# Fitting a nanobody to a DUF7661 domain

The surface covered by this nanobody is a patch of beta strands and neighbouring loops on a DUF7661 domain-containing protein from Burkholderiaceae. It mixes aliphatic side chains with charged and glycine-rich stretches, and all three binding loops (CDR1, CDR2 and CDR3) reach it.

Target sequence: MSQPFLFDVFGRIMLIEASEDGWAAFYVGQDGKRRRADFQIPGSIDGDELAQYLDDLFHEDASPARPSVVPLPGDTGDGN

Starting nanobody: QVQLVESGGSLVQPGGSLRLSCAASGRTSNIFFMGWFRQAPGKEREFVAAIMWVNGDANYADSAKGRFTLSRDNTKNTVYLQMNSLKPDDTAVYYCAALTWVRDTTDEENYDYWGQGTQVTVSS

The predicted pose of the binder on its target:
Amino acid sequence: MSQPFLFDVFGRIMLIEASEDGWAAFYVGQDGKRRRADFQIPGSIDGDELAQYLDDLFHEDASPARPSVVPLPGDTGDGN
Amino acid sequence: QVQLVESGGSLVQPGGSLRLSCAASGRTSNIFFMGWFRQAPGKEREFVAAIMWVNGDANYADSAKGRFTLSRDNTKNTVYLQMNSLKPDDTAVYYCAALTWVRDTTDEENYDYWGQGTQVTVSS
């Protein structure tokens, strides 16, 4: 798994990368720099389950403007 | 492929205001940040401002803070750089750029697409 995932987690942008121990999570700042999050996602969670996992983990941050976690387009090589 | 077209560059007096536009076309769904850089004669190109496409959060160089405001139009794939209190030191060619991944927005080498530039001249 070489492609990271991106999510809008109730207004905070997160980047999720596969690792040997599960998934590494990073917050993405408005300057484009990433900072390691203070939690890990278990490897038993599949890539297609990440959005729901983050939604459950951060559900108290939901708002009318942002009622759920939203997957964002990744760097999938759509032109390089 | 993304195309970027800047407009709005002009001659303006010190203390004046100017609004630059950058319209994106093509495969714009992959844009993560839109940025503005500028290059004055004899100087290296420098970061001015960038805006996150999905949420509109903006980041500014120190020289732009308090005077420049970057915004986007959700419906037109266009960003606007409002420049107020212009000074002769702001004279430069201003370039719009698009960054398609999560990378440091202040580093010009991270940007994948560039416009042709628009000249801003601040002179009495």

Every structure and binding effect described here is computed, not measured. Residues are numbered sequentially along each chain, without an antibody numbering scheme. Each design changes the reference, meaning the best nanobody so far, initially the starting one.

## Design 1

With p.Val102Ile + p.Asp104Glu in CDR3, predicted binding is essentially unchanged, so the reference stays. Ile102 keeps valine's contacts with target Leu15 and Val28 but misses Leu6. The longer Glu104 still lies against target Lys33, though without the salt bridge. Both conservative changes appear tolerated.

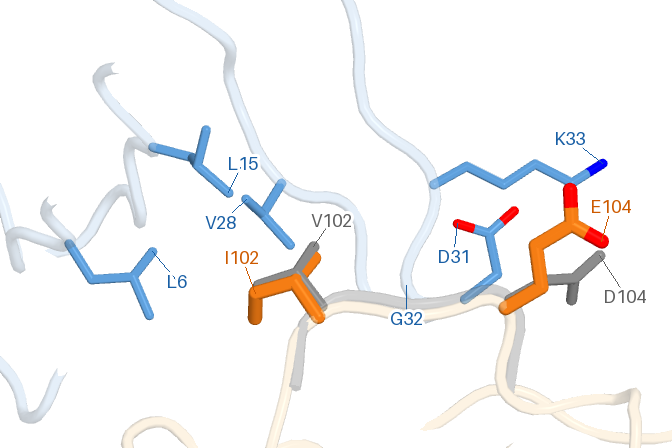
p.Val102Ile + p.Asp104Glu near target Leu15, Val28 and Lys33, with old side chains gray, new ones orange and target residues blue. Dashes in these pictures mark polar contacts in a single prediction; the text goes by what most predictions agree on, which may be fewer bonds.

## Design 2

p.Asn30Gln + p.Phe33Tyr + p.Asp57Tyr is predicted to impair binding and is dropped. In CDR1, Phe33 rests on target Gly32; tyrosine adds contact with Gln30 and a hydrogen bond to the Gly29 backbone. CDR2's Tyr57 also settles against target Gln30, while the binder's Gln30 remains peripheral. However, binder Ala58 loses its backbone hydrogen bond to target Gln30, a cost that may outweigh the additions.

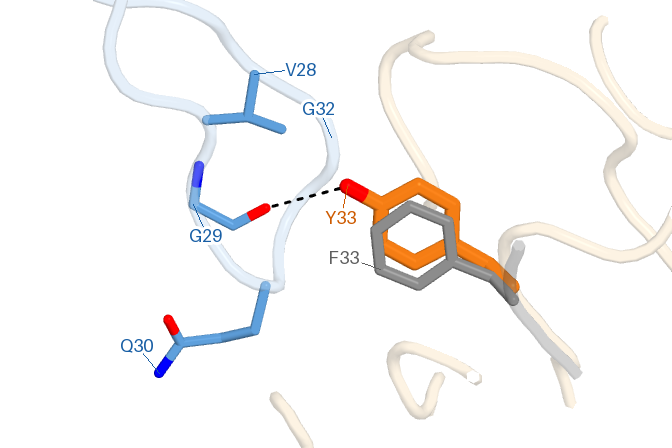
p.Phe33Tyr beside target Gly29, Gln30 and Gly32.

## Design 3

p.Phe32Ile + p.Trp101Ile + p.Arg103Ser leaves predicted binding about level, and the reference stands. Ile32 only grazes target Leu6, where phenylalanine packs, and Ile101 gives up tryptophan's contacts with target Pro4, Leu6, Gly74 and Asp75. Meanwhile Ser103, replacing a loosely engaged arginine, forms a backbone-to-backbone hydrogen bond with target Gly32. That bond may offset the lost packing, or the packing may matter little.

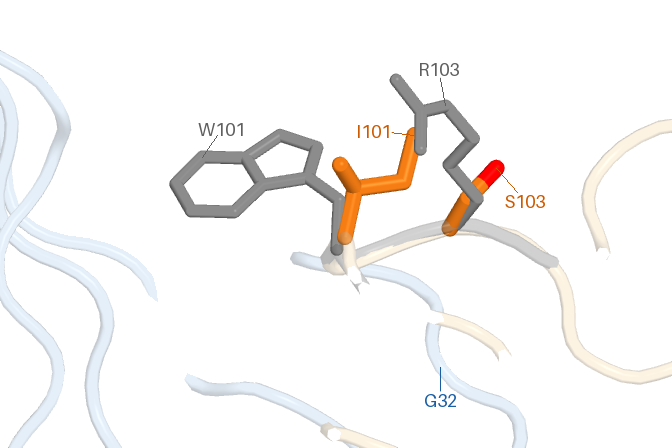
p.Trp101Ile + p.Arg103Ser with target Gly32, the old binder overlaid on the new pose.

## Design 4

The combination p.Phe33His + p.Val102Tyr + p.Arg103Trp is predicted to bind far more weakly and is discarded. No reliable pose emerges, so the new contacts are unknown. In the reference, Phe33 covers target Gly32, and Val102 sits among target Leu6, Leu15 and Val28. Large rings at 102 and 103 could crowd this region, though the more polar His33 may share the blame.

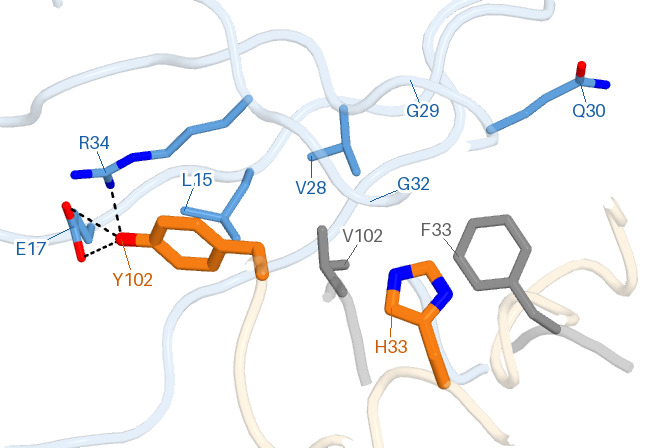
p.Val102Tyr + p.Phe33His near target Leu15, Val28 and Gly32.

## Design 5

p.Val54Arg + p.Asn59Leu + p.Asp104Leu is predicted to impair binding severely, with no trustworthy pose, and the reference holds. The changes put a charge where CDR2's Val54 meets hydrophobic target Ile13, remove a polar partner of target Gln30 and Asp31, and eliminate the acid paired with target Lys33. Each is a plausible mismatch.

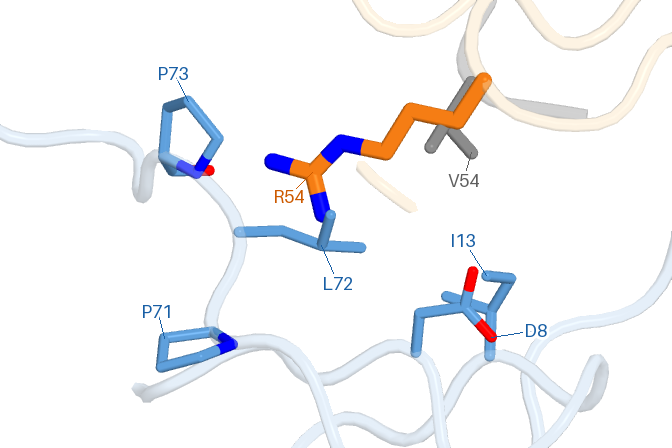
p.Val54Arg near target Asp8, Ile13 and Leu72, overlaid on the earlier pose.

## Design 6

For p.Ala58Thr + p.Val102Trp + p.Thr105Tyr, predicted binding is much weaker and the pose uncertain, so nothing is kept. Ala58 bonds to target Gln30 through its backbone, which threonine could also do. Bulk is the likelier problem: tryptophan replaces the compact valine on the target's aliphatic patch, and tyrosine replaces a threonine held close against target Asp31.

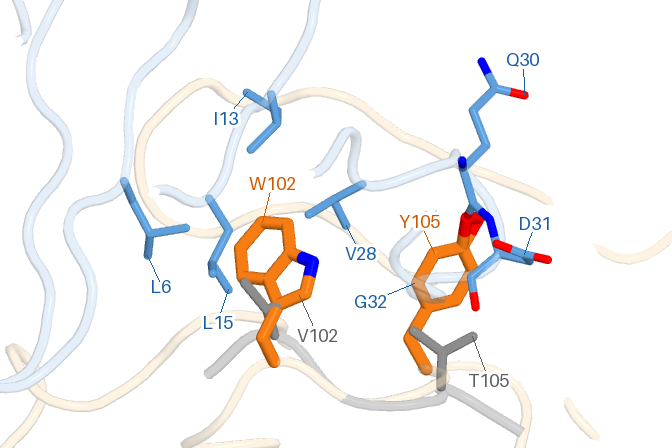
p.Val102Trp + p.Thr105Tyr near target Leu15, Val28 and Asp31.

## Design 7

p.Arg103Gly + p.Thr105Val is predicted to improve binding and becomes the reference. Gly103 makes the backbone bond to target Gly32 seen earlier with serine. Val105 loses threonine's side-chain hydrogen bond but retains the packing and backbone pairing with target Asp31. Binder Phe32 now reaches target Val28, while binder Asn59, Trp101 and Val102 release target Asp31, Asp75 and Leu6, respectively. Closer main-chain pairing may explain the gain, although neither change is tested alone.

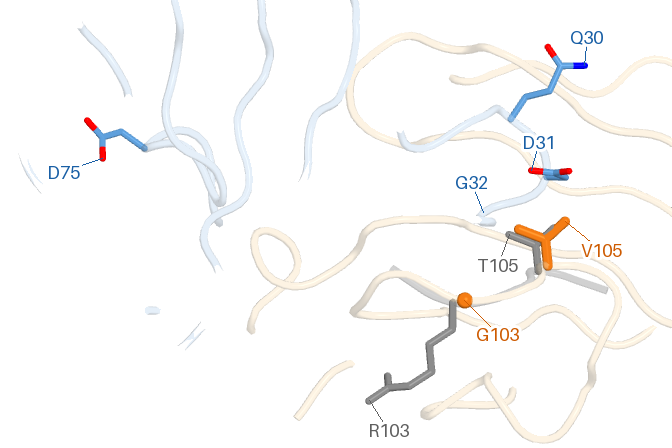
p.Thr105Val + p.Arg103Gly beside target Asp31 and Gly32.

## Design 8

Introducing p.Ser29Gly + p.Phe33Asp + p.Asn55Asp is predicted to weaken binding drastically, and the design is set aside without a dependable pose. Ser29 and Asn55 make only glancing contacts in the reference, whereas Phe33 lies across target Gln30 and Gly32. Trading that ring for a charge seems the likeliest cause, since aspartate covers little surface and is costly to bury.

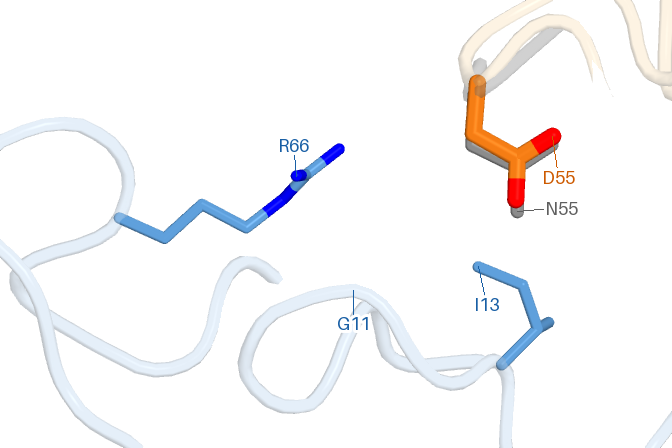
p.Asn55Asp near target Gly11, Ile13 and Arg66, overlaid on the earlier pose.

## Design 9

p.Ser29Phe + p.Val54Ala + p.Val102Ala is predicted to bind more weakly and is not retained. Phe29 finds target Asp75, and Ala54 meets target Leu72 instead of brushing Ile13. Ala102 keeps target Val28 but exchanges Leu15 for Arg34, and binder Trp101 leaves target Leu6. The alanines may underfill the hydrophobic surface.

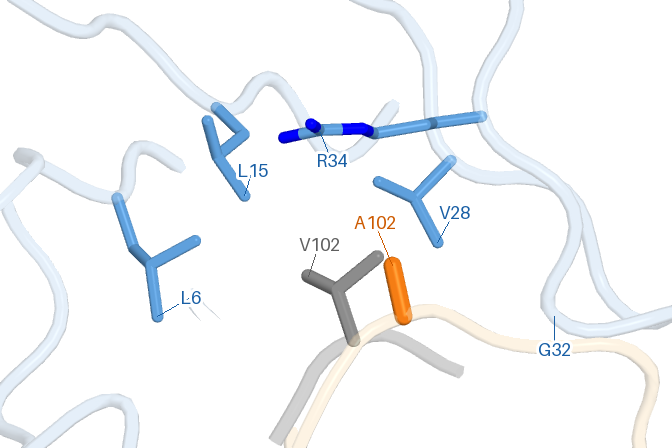
p.Val102Ala near target Leu15, Val28 and Arg34.

## Design 10

With p.Ser29Phe + p.Met52Arg + p.Thr100Leu, predicted binding falls sharply and no credible pose remains; the reference stays. Ser29 is marginal and Thr100 has no lasting target contact, but CDR2's Met52 packs against target Ile13. Arginine's charged tip probably suits that hydrophobic neighbour poorly, though its effect is not isolated.

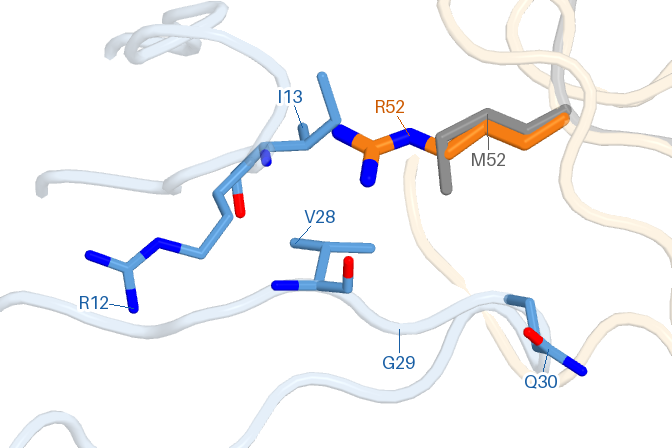
p.Met52Arg near target Ile13, Val28 and Gly29, overlaid on the earlier pose.

## Design 11

p.Arg27His + p.Thr28Ser + p.Ala58Gln is predicted to bind more tightly and takes over as the reference. CDR1 positions 27 and 28 have no persistent target contact before or after, and Gln58 preserves the backbone bond to target Gln30. Binder Trp101 regains target Asp75, but the contacts offer little explanation for the improvement.

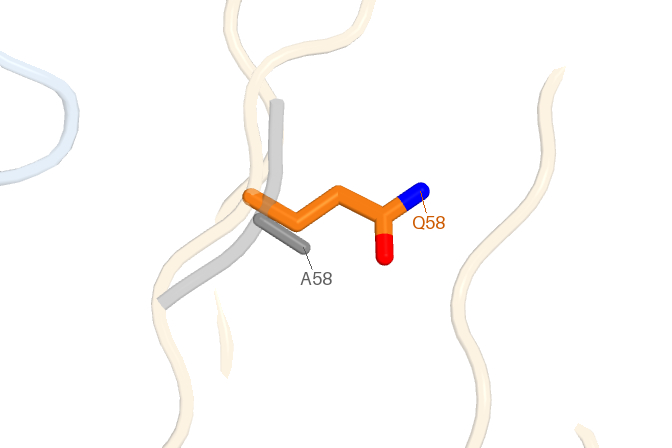
p.Ala58Gln, with no target residue close enough to draw.

## Design 12

p.Phe32Met + p.Met52Leu + p.Asn55Trp is predicted to impair binding greatly and is dropped. Met32 keeps target Leu6 but loses Ile13 and Val28, and Leu52 only skims target Ile13. Trp55 gains a hydrogen bond to target Asp8 and packs against Asp8 and Arg66, while binder Val102 recovers target Leu6. Yet binder Val54, Gln58 and Trp101 lose their links to target Leu72, Gln30 and Gly74, respectively. The new contacts apparently cannot repay the looser fit around target Ile13 and Gln30.

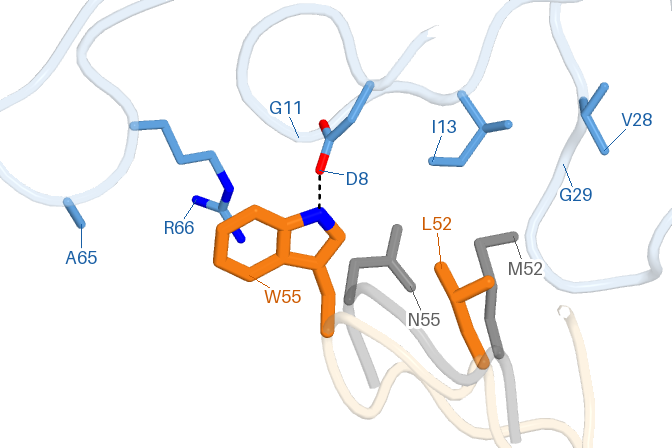
p.Asn55Trp + p.Met52Leu near target Asp8, Ile13 and Arg66.

## Design 13

Predicted binding weakens with p.His27Arg + p.Leu99Gln, leaving the reference in place. Neither position engages the target steadily, before or after. Even so, binder Gly103 loses its backbone bond to target Gly32, and binder Asp104 its salt bridge to target Lys33. Leu99, at the base of CDR3, may help hold that loop in shape.

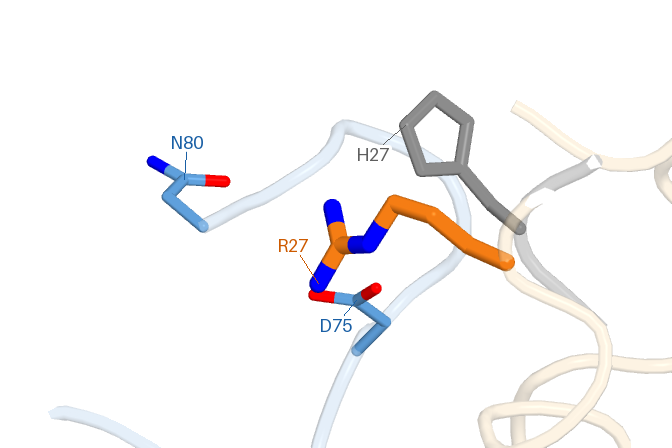
p.His27Arg near target Asp75 and Asn80.

## Design 14

p.His27Arg + p.Gln58Thr makes no appreciable difference to predicted binding and is not adopted. Arg27 just brushes target Gly77, and Thr58 maintains the backbone bond to target Gln30. Since arginine is tolerated here, p.Leu99Gln becomes the stronger suspect in design 13.

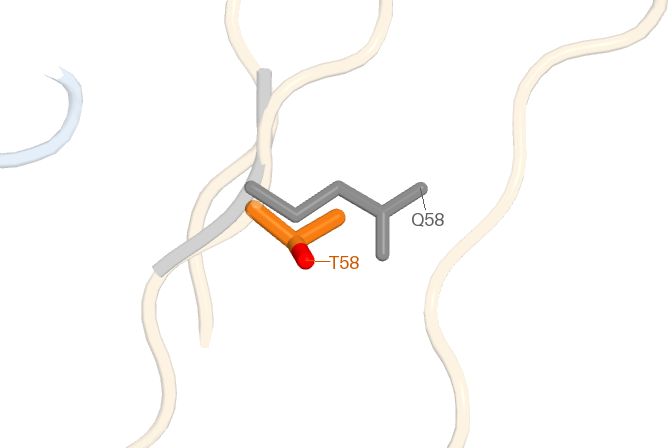
p.Gln58Thr, with no target residue close enough to draw.

## Design 15

p.Ser29Ala + p.Phe32Leu + p.Gln58Thr is predicted to improve binding, making it the new reference. Ala29 stays lightly against target Pro73, and Thr58 keeps the bond to target Gln30. Leu32 holds target Leu6 and Ile13 but yields Val28, which binder Phe33 picks up. Binder Met52 gains target Gly29 and binder Val54 gains target Asp8, while binder Val102 loses target Leu15. Design 14 points away from Thr58 as the cause; the smaller Leu32 may let its neighbours settle closer.

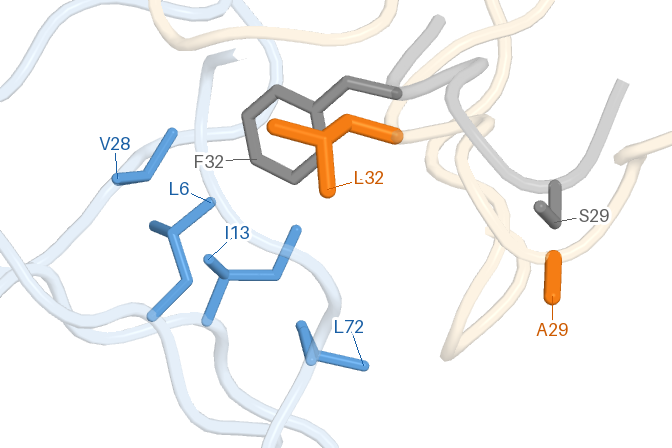
p.Phe32Leu + p.Ser29Ala near target Leu6, Ile13 and Val28.

## Design 16

After p.Met34Val + p.Trp101His, predicted binding is much the same, and so the reference remains. CDR1 position 34 stays clear of the target. His101 abandons tryptophan's packing on target Pro4, Leu6, Leu15 and Gly74 and merely grazes Asp75, while binder Val102 reclaims target Leu15. As in design 3, the large ring looks replaceable despite its broad footprint.

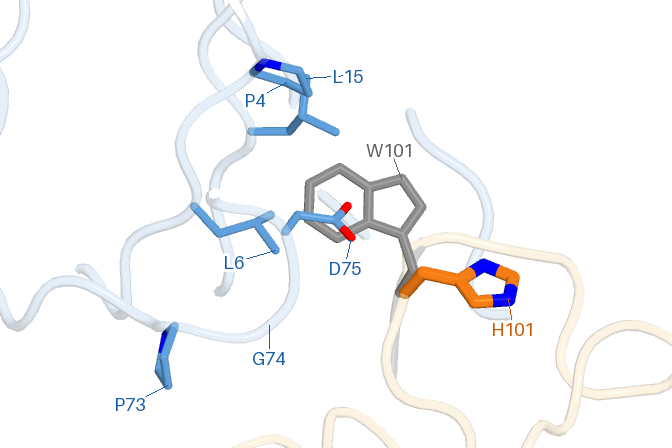
p.Trp101His near target Pro4, Leu6, Leu15 and Asp75.

## Design 17

p.Asn30Phe + p.Val54Lys + p.Gly103Gln is predicted to bind more weakly and is discarded. Phe30 adds target Thr76 to an existing Pro73 contact, and Gln103 retains the backbone bond to target Gly32. Lys54 keeps target Ile13 and a backbone bond to Arg66, but swaps Asp8 for Leu72. Binder Met52 and Asn55 lose target Gly29 and Gly11, respectively, suggesting that the long lysine unsettles CDR2.

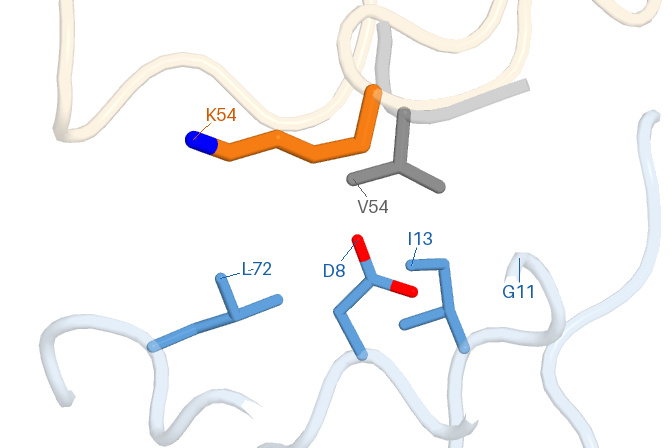
p.Val54Lys near target Asp8, Ile13 and Leu72.

## Design 18

p.Phe33Leu + p.Asp104Asn + p.Val105Ala is predicted to impair binding markedly, so the reference stands. Leu33 loses target Val28 and scarcely reaches Gln30 and Gly32. Neutral Asn104 touches target Lys33 without a salt bridge, while Ala105 keeps its hold on target Asp31. Binder Asn59 gains target Gln30, but binder Leu32, Met52 and Val54 lose target Leu6, Gly29 and Asp8, respectively. Because design 1 tolerates losing the salt bridge, the missing flat ring is the leading suspect.

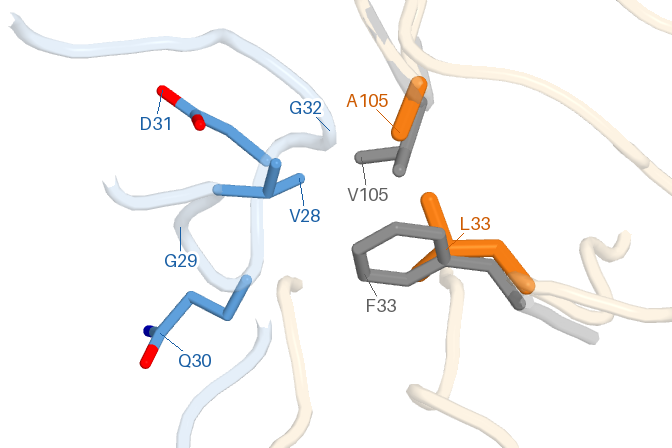
p.Val105Ala + p.Phe33Leu near target Val28, Gln30, Asp31 and Gly32.

## What this target wants

The best nanobody overall is design 15, carrying p.Arg27His + p.Thr28Ser + p.Ser29Ala + p.Phe32Leu + p.Ala58Thr + p.Arg103Gly + p.Thr105Val. It is predicted to bind far more tightly than the start, with moderate confidence in the modelled interface.

Final nanobody: QVQLVESGGSLVQPGGSLRLSCAASGHSANILFMGWFRQAPGKEREFVAAIMWVNGDTNYADSAKGRFTLSRDNTKNTVYLQMNSLKPDDTAVYYCAALTWVGDVTDEENYDYWGQGTQVTVSS

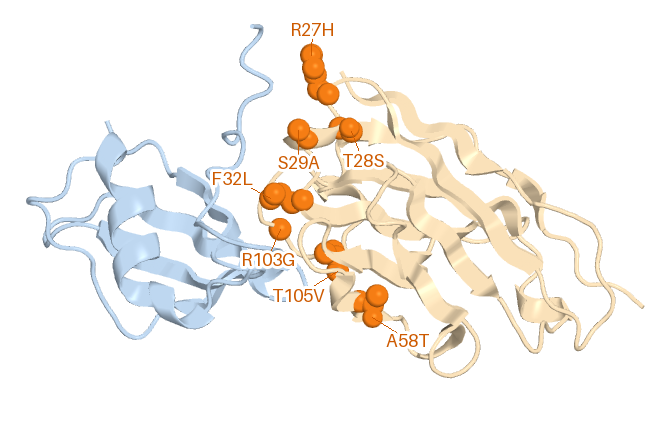
The final complex, with the target pale blue, the binder pale orange and side chains that differ from the start as orange spheres.

Because the changes come in groups, preferences at single positions are inferences. The predictions favor covering target Leu6, Ile13 and Val28 with well-fitted hydrophobic side chains: leucine at binder position 32, phenylalanine at 33, methionine at 52, valine at 54, and valine or isoleucine at 102. Every design replacing Phe33, Met52 or Val54 fares worse, as does each replacing Asn55, which hydrogen-bonds to the target Gly11 backbone in the final model.

Along the target's Gln30 to Lys33 loop, the predictions favor backbone hydrogen bonds from binder positions 58, 103 and 105. Glycine at 103 and valine at 105 work well together, with an acid at 104 facing target Lys33. Positions 27, 58 and 101 accept varied side chains.

The models argue against charges at binder positions 33, 52 and 54, large aromatic rings at 102, 103 and 105, and a polar replacement for Leu99. They also disfavor adding contacts at the rim when the central packing or backbone bonds are lost in exchange.